# Fitting a minibinder to a NUDIX hydrolase

The surface this binder covers, on a NUDIX hydrolase from Actinomycetota, spans a helical region rich in leucine and arginine, strands bearing valine and isoleucine, and the loops around them.

The target's sequence is: MIGAVHHALLRAFRRLPVRGRRFVVRRLAPSFTVGSVCVIERSDGAILLLRLSYRDGWGLPGGLLKRGETPIDAARREADEETSLDIETLGEPAVVVEAAKRRIDIVFRCRPRRGTPTTAHTRTPEVVDLDWFPHGDLPRLQEEAATALAALSRTEESGGTGSDDQTPSSWPAG

The 65-residue starting binder is: MKYYKLESENGDEIYFESLEEAQEFFEELFGDDEDEQKVLVLYSEDGEEVVLLMIAGELYVYPVP

Predicted structure:
């Protein structure tokens, strides 16, 4: 946003009491959709990928949150629907913000729950292929799958020490 | 000194003087709506993103490294 009008609005906003700031945020906050994405790893390190009938390249299991659904619940539901796997999540998720698309993905590192089958198959008509790929030999990925894997890898390289370096003291909420 | 900003679709910027202020404000704004999911994306002064997600009155905070 440009010029003197932008700066004047910022100064006015800062002077507003809480009720005024709340009104402005409720009217101006952009609308985002939130989805969960599952990077499901088998015990040998292979990653489960899928292909959709209407897209090129391989993607990750996942989908949008339903009303009242937490990101973890959505991850488990989508994994069950798209791959028939009962998964559990590991560690802290990565987060991808695609502002231009108004999309946020919460990316979970997952594995099949111990004592449950690891044979993947889909109950979702749009999924036309499912397969496990060695970590060092991945197929051509959809852009958002590549982005999600990169984000998760960056979180793992930080090894949880990133949370120790966080600037705000309220990460996570509470 | 540390601030967090919310950008509107118009490119307008709304500032909070701390993440705690933003969280409290978000809770006051959306915490009563048990049937709605709402999300805000904030940018720190360093350009780092923080996602605030409200689901059924519960707040989740996701820093984006």
């Amino acid at each position: 946003m440009i010029g003197a009008v932008h700066h004047a609005l910022l100064r006015a906003f800062r002077r507003l009491p809480v009720r005024g700031r709340r009104f402005v945020v409720r009217r101006l906050a952009p609308s985002f959709t939130v989805g969960s994405v599952c990077v499901i790893e088998r015990s040998d390190g292979a990653i489960l990928l899928l292909r959709l009938s209407y897209r090129d390249g391989w993607g990750l299991p996942g989908g949008l949150l339903k009303r009242g659904e937490t990101p973890i619940d959505a991850a488990r539901r989508e994994a069950d629907e798209e791959t028939s796997l009962d998964i559990e999540t590991l560690g802290e998720p990565a987060v991808v913000v695609e502002a231009a698309k108004r999309r946020i993905d919460i990316v979970f590192r997952c594995r099949p729950r111990r004592g449950t089958p690891t044979t993947a198959h889909t109950r979702t008509p749009e999924v036309v292929d499912l397969d496990w790929f060695p970590h060092g030999d991945l197929p051509r990925l959809q852009e958002e799958a590549a982005t999600a894997l990169a984000a998760l890898s960056r979180t793992e390289e930080s090894g949880g020490t990133g949370s120790d370096d966080q600037t705000p003291s309220s990460w996570p909420a509470g | 000194m540390k601030y967090y900003k919310l950008e509107s679709e118009n490119g307008d910027e709304i500032y909070f003087e701390s993440l705690e202020e933003a969280q409290e404000f978000f809770e006051e704004l959306f915490g009563d709506d048990e049937d709605e999911q709402k999300v805000l994306v904030l940018y720190s002064e360093d350009g780092e993103e923080v996602v605030l997600l409200m689901i059924a009155g519960e707040l989740y905070v996701y820093p984006v490294p």

All structures and binding outcomes here are computed rather than measured. Each step makes one or more changes to the template, the best binder so far, and is compared with it.

## The central strands and their surroundings

Does changing aspartate 35 to asparagine improve the fit to the target? No, predicted binding is about the same. Either side chain only grazes the target's Arg67, so the negative charge on this binder loop seems to contribute little.

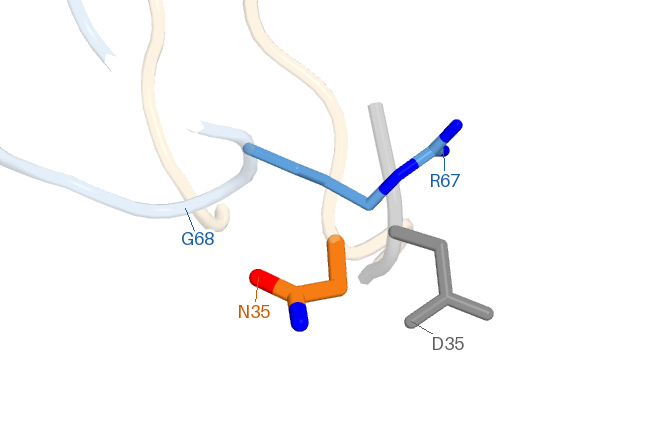
Aspartate 35 (gray) to asparagine (orange), with the target's Arg67 and Gly68 in blue. The close-ups each come from a single predicted structure, whose polar contacts are dashed; a bond that most other predictions lack is treated as absent in the text.

What does valine 41 to phenylalanine do to binding? It weakens in the prediction. The binder's Val41 sits on strand 3 against the target's Phe32 and Val97, and the variant cannot be placed reliably. A ring may be too bulky for that space.

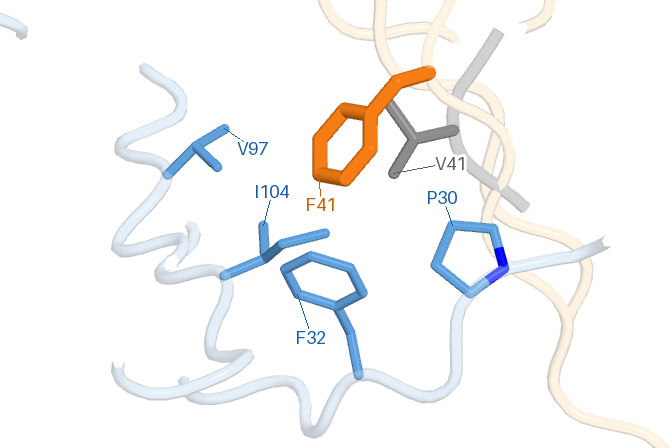
Valine 41 to phenylalanine, with target Pro30, Phe32, Val97 and Ile104.

Do isoleucine 14 to glycine, phenylalanine 16 to isoleucine and valine 41 to threonine make a weaker or stronger partner? Weaker, the prediction suggests, with no dependable bound structure. Glycine removes a side chain that rests on the target's Phe13 and Leu28, while threonine brings a hydroxyl to a nonpolar patch. The binder's Phe16 has no lasting target contact but might support the fold. Any of the three could be responsible.

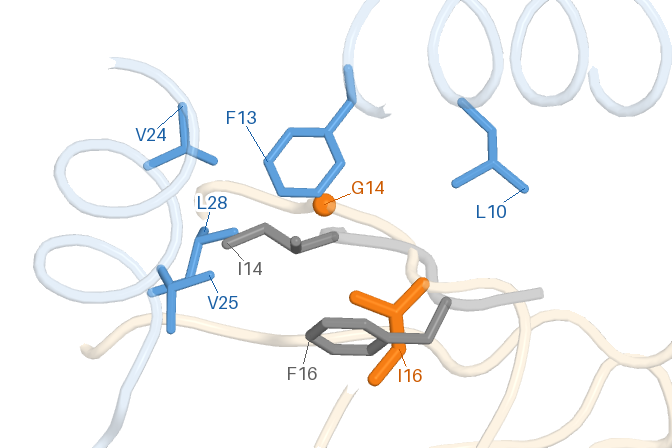
Isoleucine 14 to glycine and phenylalanine 16 to isoleucine, with target Phe13, Val25 and Leu28.

True or false: leucine 29 to tryptophan with valine 41 to alanine weakens binding? True, predicted binding is far weaker, and the binder's placement becomes uncertain. Its helix residue Leu29 lies against the target's Arg22 and Val25. Tryptophan may crowd that site while alanine leaves a gap beside the target's Phe32, but the effects cannot be separated.

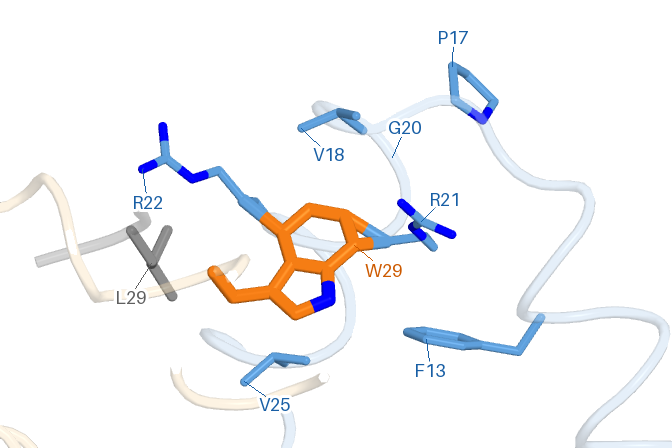
Leucine 29 to tryptophan, with target Val18, Arg21, Arg22 and Val25.

Is the glutamine 37 to methionine variant predicted to bind more strongly? No, it appears comparable. This strand 3 residue moves from the target's Leu65 to Val34, which the binder's Val39 stops touching. Binder Asp33 gains a salt bridge to target Arg26, while binder Ile14 leaves target Leu28, so gains may offset losses.

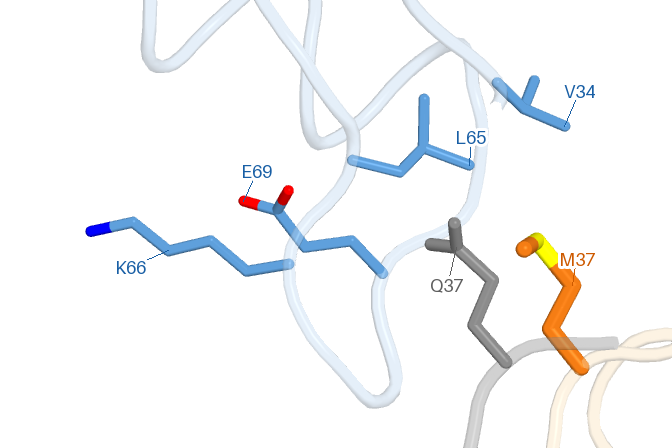
Glutamine 37 to methionine, with target Val34 and Leu65.

## The rim of the interface

Does tyrosine 43 to glutamate make the surfaces more complementary? No, modelled binding hardly moves. Neither residue holds a target contact from this strand 3 position, and some lost packing elsewhere carries no evident cost.

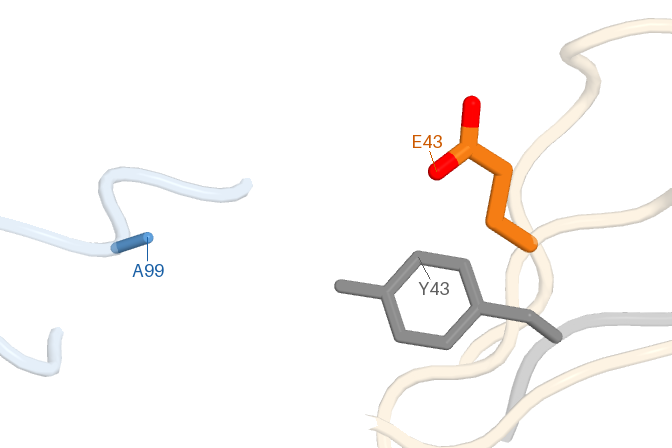
Tyrosine 43 to glutamate, with target Ala99.

What follows from asparagine 10 to methionine, aspartate 35 to tryptophan and glutamate 48 to methionine? Very little, by prediction. The binder's Met10 reaches the target's His6, but contacts with target Leu28, Ala29 and Leu65 are lost elsewhere. The other two new side chains find no stable partner, and nonpolar bulk generally helps only when buried.

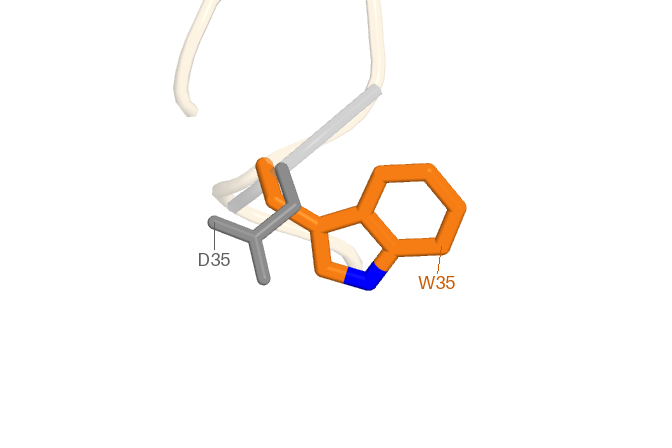
Aspartate 35 to tryptophan, with the old binder overlaid on the new pose and no target residue near enough to draw.

Is the aspartate 35 to glutamate variant a weaker or stronger partner? Apparently neither, as computed. The longer acid loses even the faint contact with the target's Arg67, again suggesting that this loop position matters little.

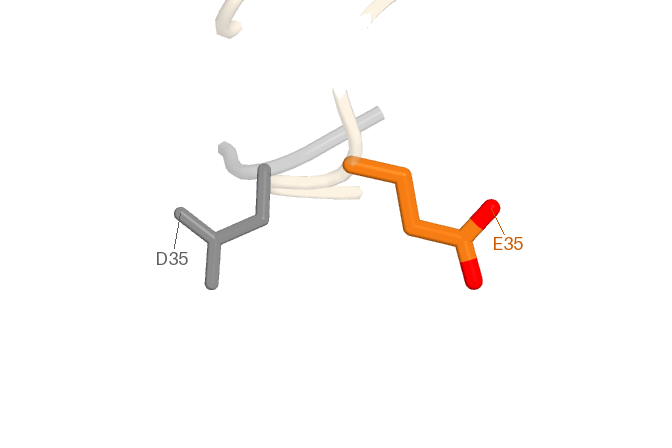
Aspartate 35 to glutamate, with the old binder overlaid on the new pose and no target residue within drawing range.

True or false: proline 63 to tyrosine weakens binding? False; predicted binding barely shifts. The proline, on strand 5, only brushes the target's Val95, and the tyrosine settles against nothing on the target.

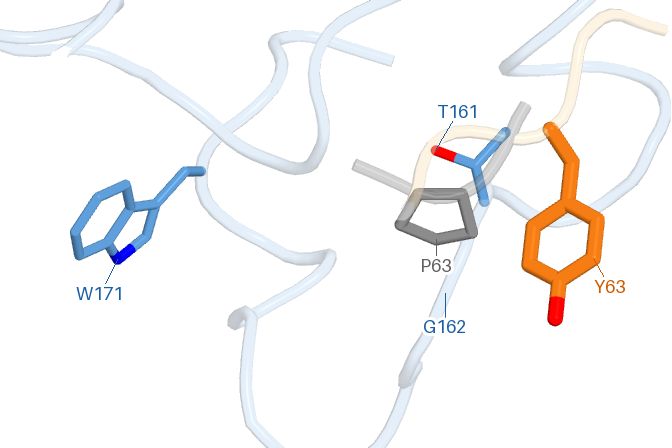
Proline 63 to tyrosine, with target Thr161, Gly162 and Trp171.

Are glycine 11 to lysine and isoleucine 55 to arginine predicted to strengthen binding? No, it appears comparable. The binder's Lys11 finds no partner. Its Arg55 exchanges packing on target Gly68 and Glu69 for packing on Leu65 and hydrogen bonds to the Lys66 and Glu69 backbones. With other contacts both gained and lost, this target loop seems to accept either chemistry.

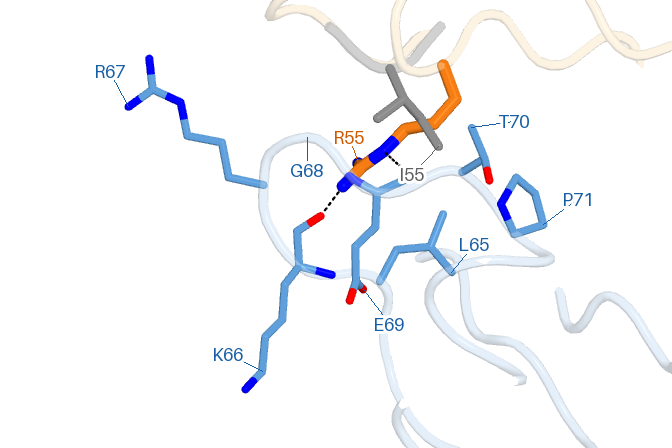
Isoleucine 55 to arginine, with target Leu65, Lys66, Gly68 and Glu69.

Do aspartate 12 to threonine and leucine 59 to valine improve the fit? No, computed binding stays level. The binder's Thr12 sits more firmly on the target's Leu28, while its Val59 gives up a marginal contact with target Ala173. Both differences seem minor.

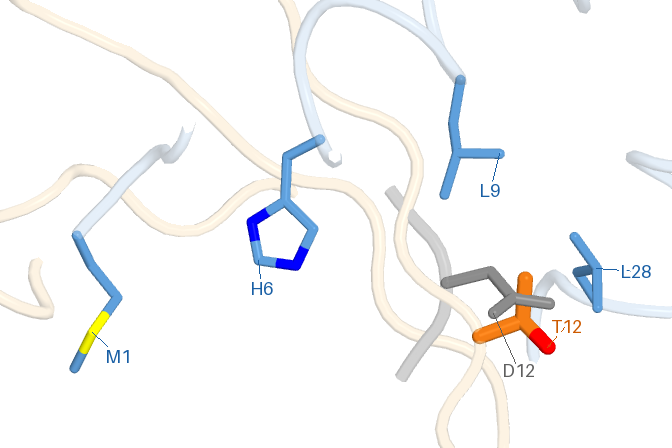
Aspartate 12 to threonine, with target His6, Leu9 and Leu28.

What consequence does glutamate 21 to aspartate have? Essentially none is predicted. This helix position keeps its charge and has no persistent target contact in either form.

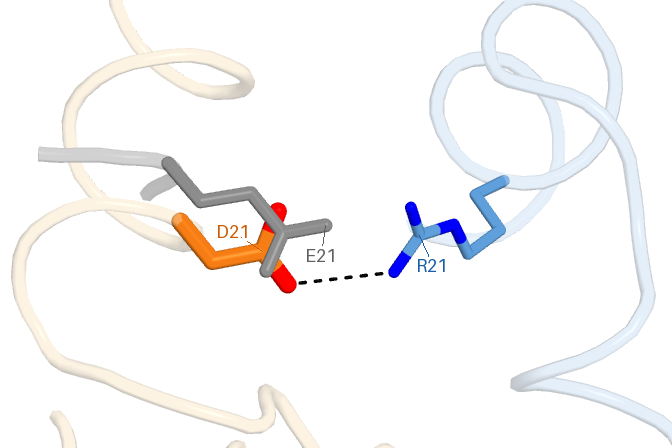
Glutamate 21 to aspartate, with target Arg21.

## Along the target's strands

Do lysine 2 to histidine and tyrosine 62 to arginine give a weaker or stronger partner? Neither, the prediction suggests. Binder position 2 stays out of contact. On strand 5, Tyr62 covers the target's Pro93, Val95 and Ile106; arginine keeps Val95, reaches Trp171 and forms a salt bridge with Glu92. That charge pair may compensate for the missing ring.

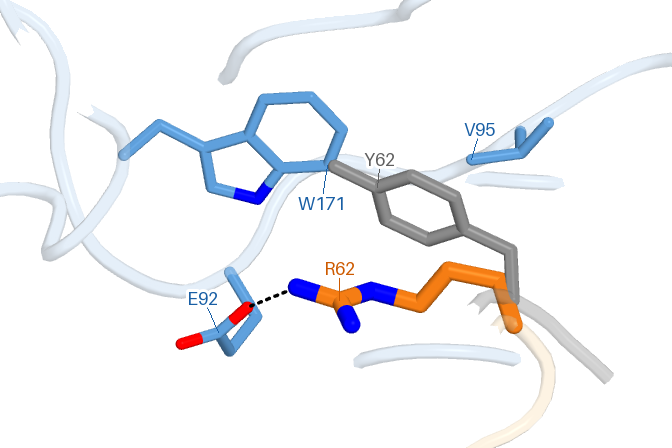
Tyrosine 62 to arginine, with target Glu92, Val95 and Trp171 and the old binder overlaid on the new pose.

True or false: valine 51 to asparagine weakens binding? True, predicted binding falls, and no trustworthy complex emerges. The binder's Val51, on strand 4, presses against the target's Ile104. An amide probably suits that spot poorly, since it must shed water beside a side chain that offers no hydrogen bonds.

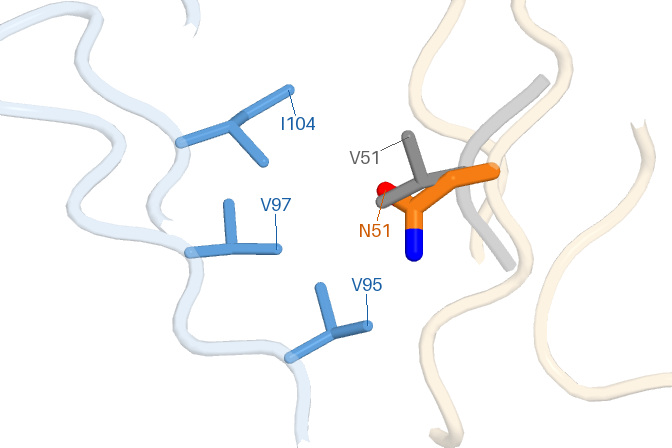
Valine 51 to asparagine, overlaid on the template's pose, with target Val95, Val97 and Ile104.

Is a variant with glutamate 7 to leucine, glutamate 9 to histidine and tyrosine 62 to arginine predicted to bind more strongly? No, it looks comparable, and the starting design remains the template. Binder position 7 still just skims the target's Pro30. Histidine gives up the salt bridge to target Arg102 but gains packing on Pro30 and a backbone hydrogen bond with Leu28, perhaps an even trade. Arginine again pairs with target Glu92.

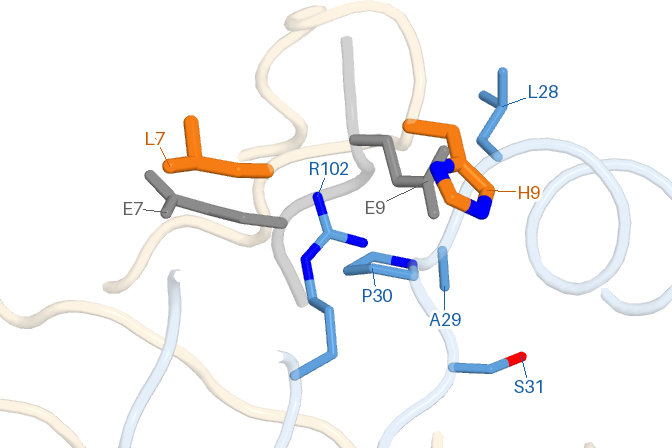
Glutamate 9 to histidine and glutamate 7 to leucine, with target Leu28, Pro30 and Arg102.

## The target's N-terminal region and the outer contacts

Do tyrosine 15 to glutamate and proline 65 to asparagine improve the fit? Yes, predicted binding improves, and both enter the template. On strand 2, a glancing contact with the target's Leu10 gives way to a backbone hydrogen bond with Arg14. The binder's terminal Asn65 only grazes target Arg154, and its Ile14 leaves target Leu28. The new bond may help, but neither change is tested alone.

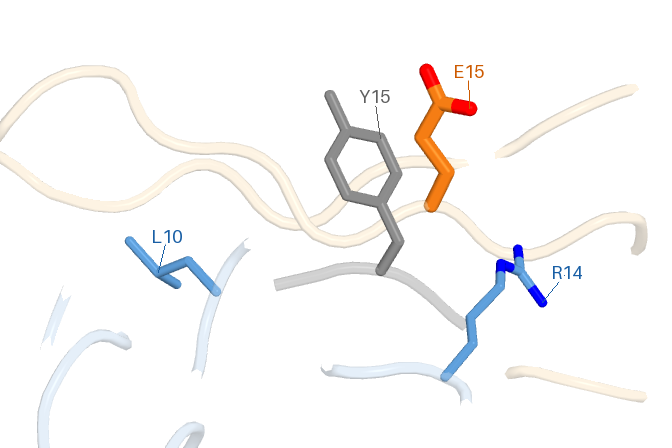
Tyrosine 15 to glutamate, with target Leu10 and Arg14.

What do glutamate 15 to phenylalanine, glutamate 49 to glutamine and tyrosine 60 to phenylalanine do to binding? It becomes stronger in the prediction, and all three join the template. The binder's Phe15 loses the hydrogen bond and lightly touches target His6, Leu10 and Arg14, while position 49 still skims target Val97. The binder's Phe60, lacking tyrosine's hydroxyl, settles onto target Thr70. That closer packing is a plausible contributor, though the credit cannot be assigned.

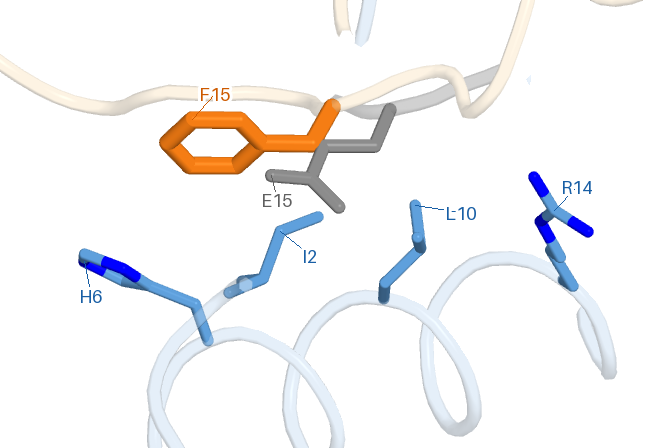
Glutamate 15 to phenylalanine, with target His6, Leu10 and Arg14.

Is the glutamate 13 to valine variant a weaker or stronger partner? Apparently neither, as modelled, so the template stands. This strand 2 position swaps a faint contact with the target's His6 for an equally faint one with Leu10.

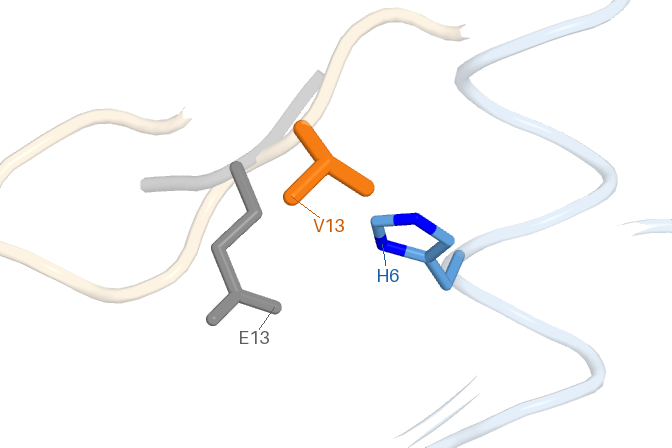
Glutamate 13 to valine, with target His6.

True or false: serine 8 to leucine weakens binding? False, predicted binding becomes far stronger, and the change is kept. On strand 1, serine meets only the target's Leu28, whereas leucine covers both Leu28 and Ala29. The binder's neighboring Glu9 gains packing and a backbone hydrogen bond with target Leu28. Burying this nonpolar patch probably outweighs two losses: Glu9's packing on target Arg102, and a salt bridge from binder Glu21 to target Arg14.

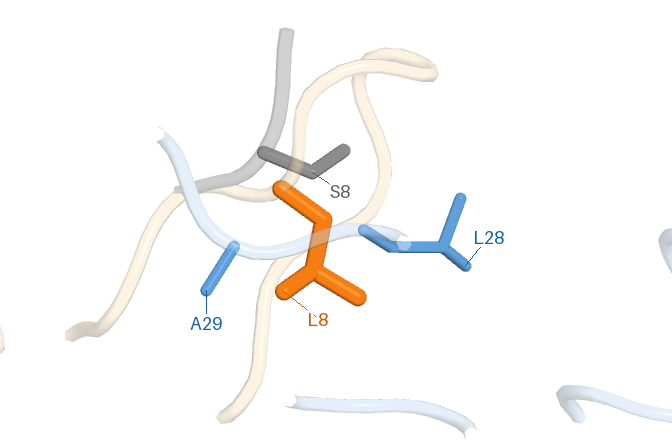
Serine 8 to leucine, with target Leu28 and Ala29 and the old binder overlaid on the new pose.

## The whole interface

The best design carries Leu8, Phe15, Gln49, Phe60 and Asn65. Its interface is modelled with confidence, and it is predicted to bind far better than the start.

Its sequence is: MKYYKLELENGDEIFFESLEEAQEFFEELFGDDEDEQKVLVLYSEDGEQVVLLMIAGELFVYPVN

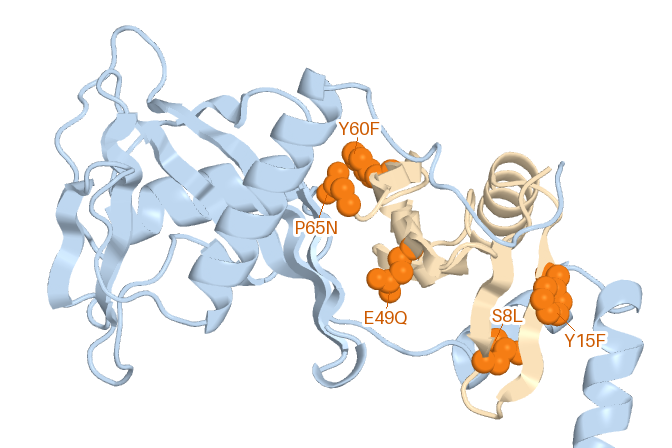
The final complex, with the target pale blue, the binder pale orange and side chains that differ from the start as orange spheres.

The predictions favor well-sized nonpolar side chains on this target's nonpolar patches. The clearest cases are leucine at binder position 8 against target Leu28 and Ala29, valine at 41 against target Phe32, and valine at 51 against target Ile104. The binder's Ile14, Phe25, Leu29 and Phe30 cover the target's helical region, while the binder's Val39, Leu53, Phe60 and Tyr62 extend the packing across strands and loops. Binder acids at 9, 28 and 33 pair with target Arg102, Arg21 and Arg26, respectively.

The predictions tolerate varied residues at binder position 35 and, in the combinations tried, arginine at 55 or 62, where it finds polar partners. They argue against a large ring at 41 or an amide at 51 and, less certainly because the changes come in groups, against glycine at 14, isoleucine at 16, tryptophan at 29, and alanine or threonine at 41.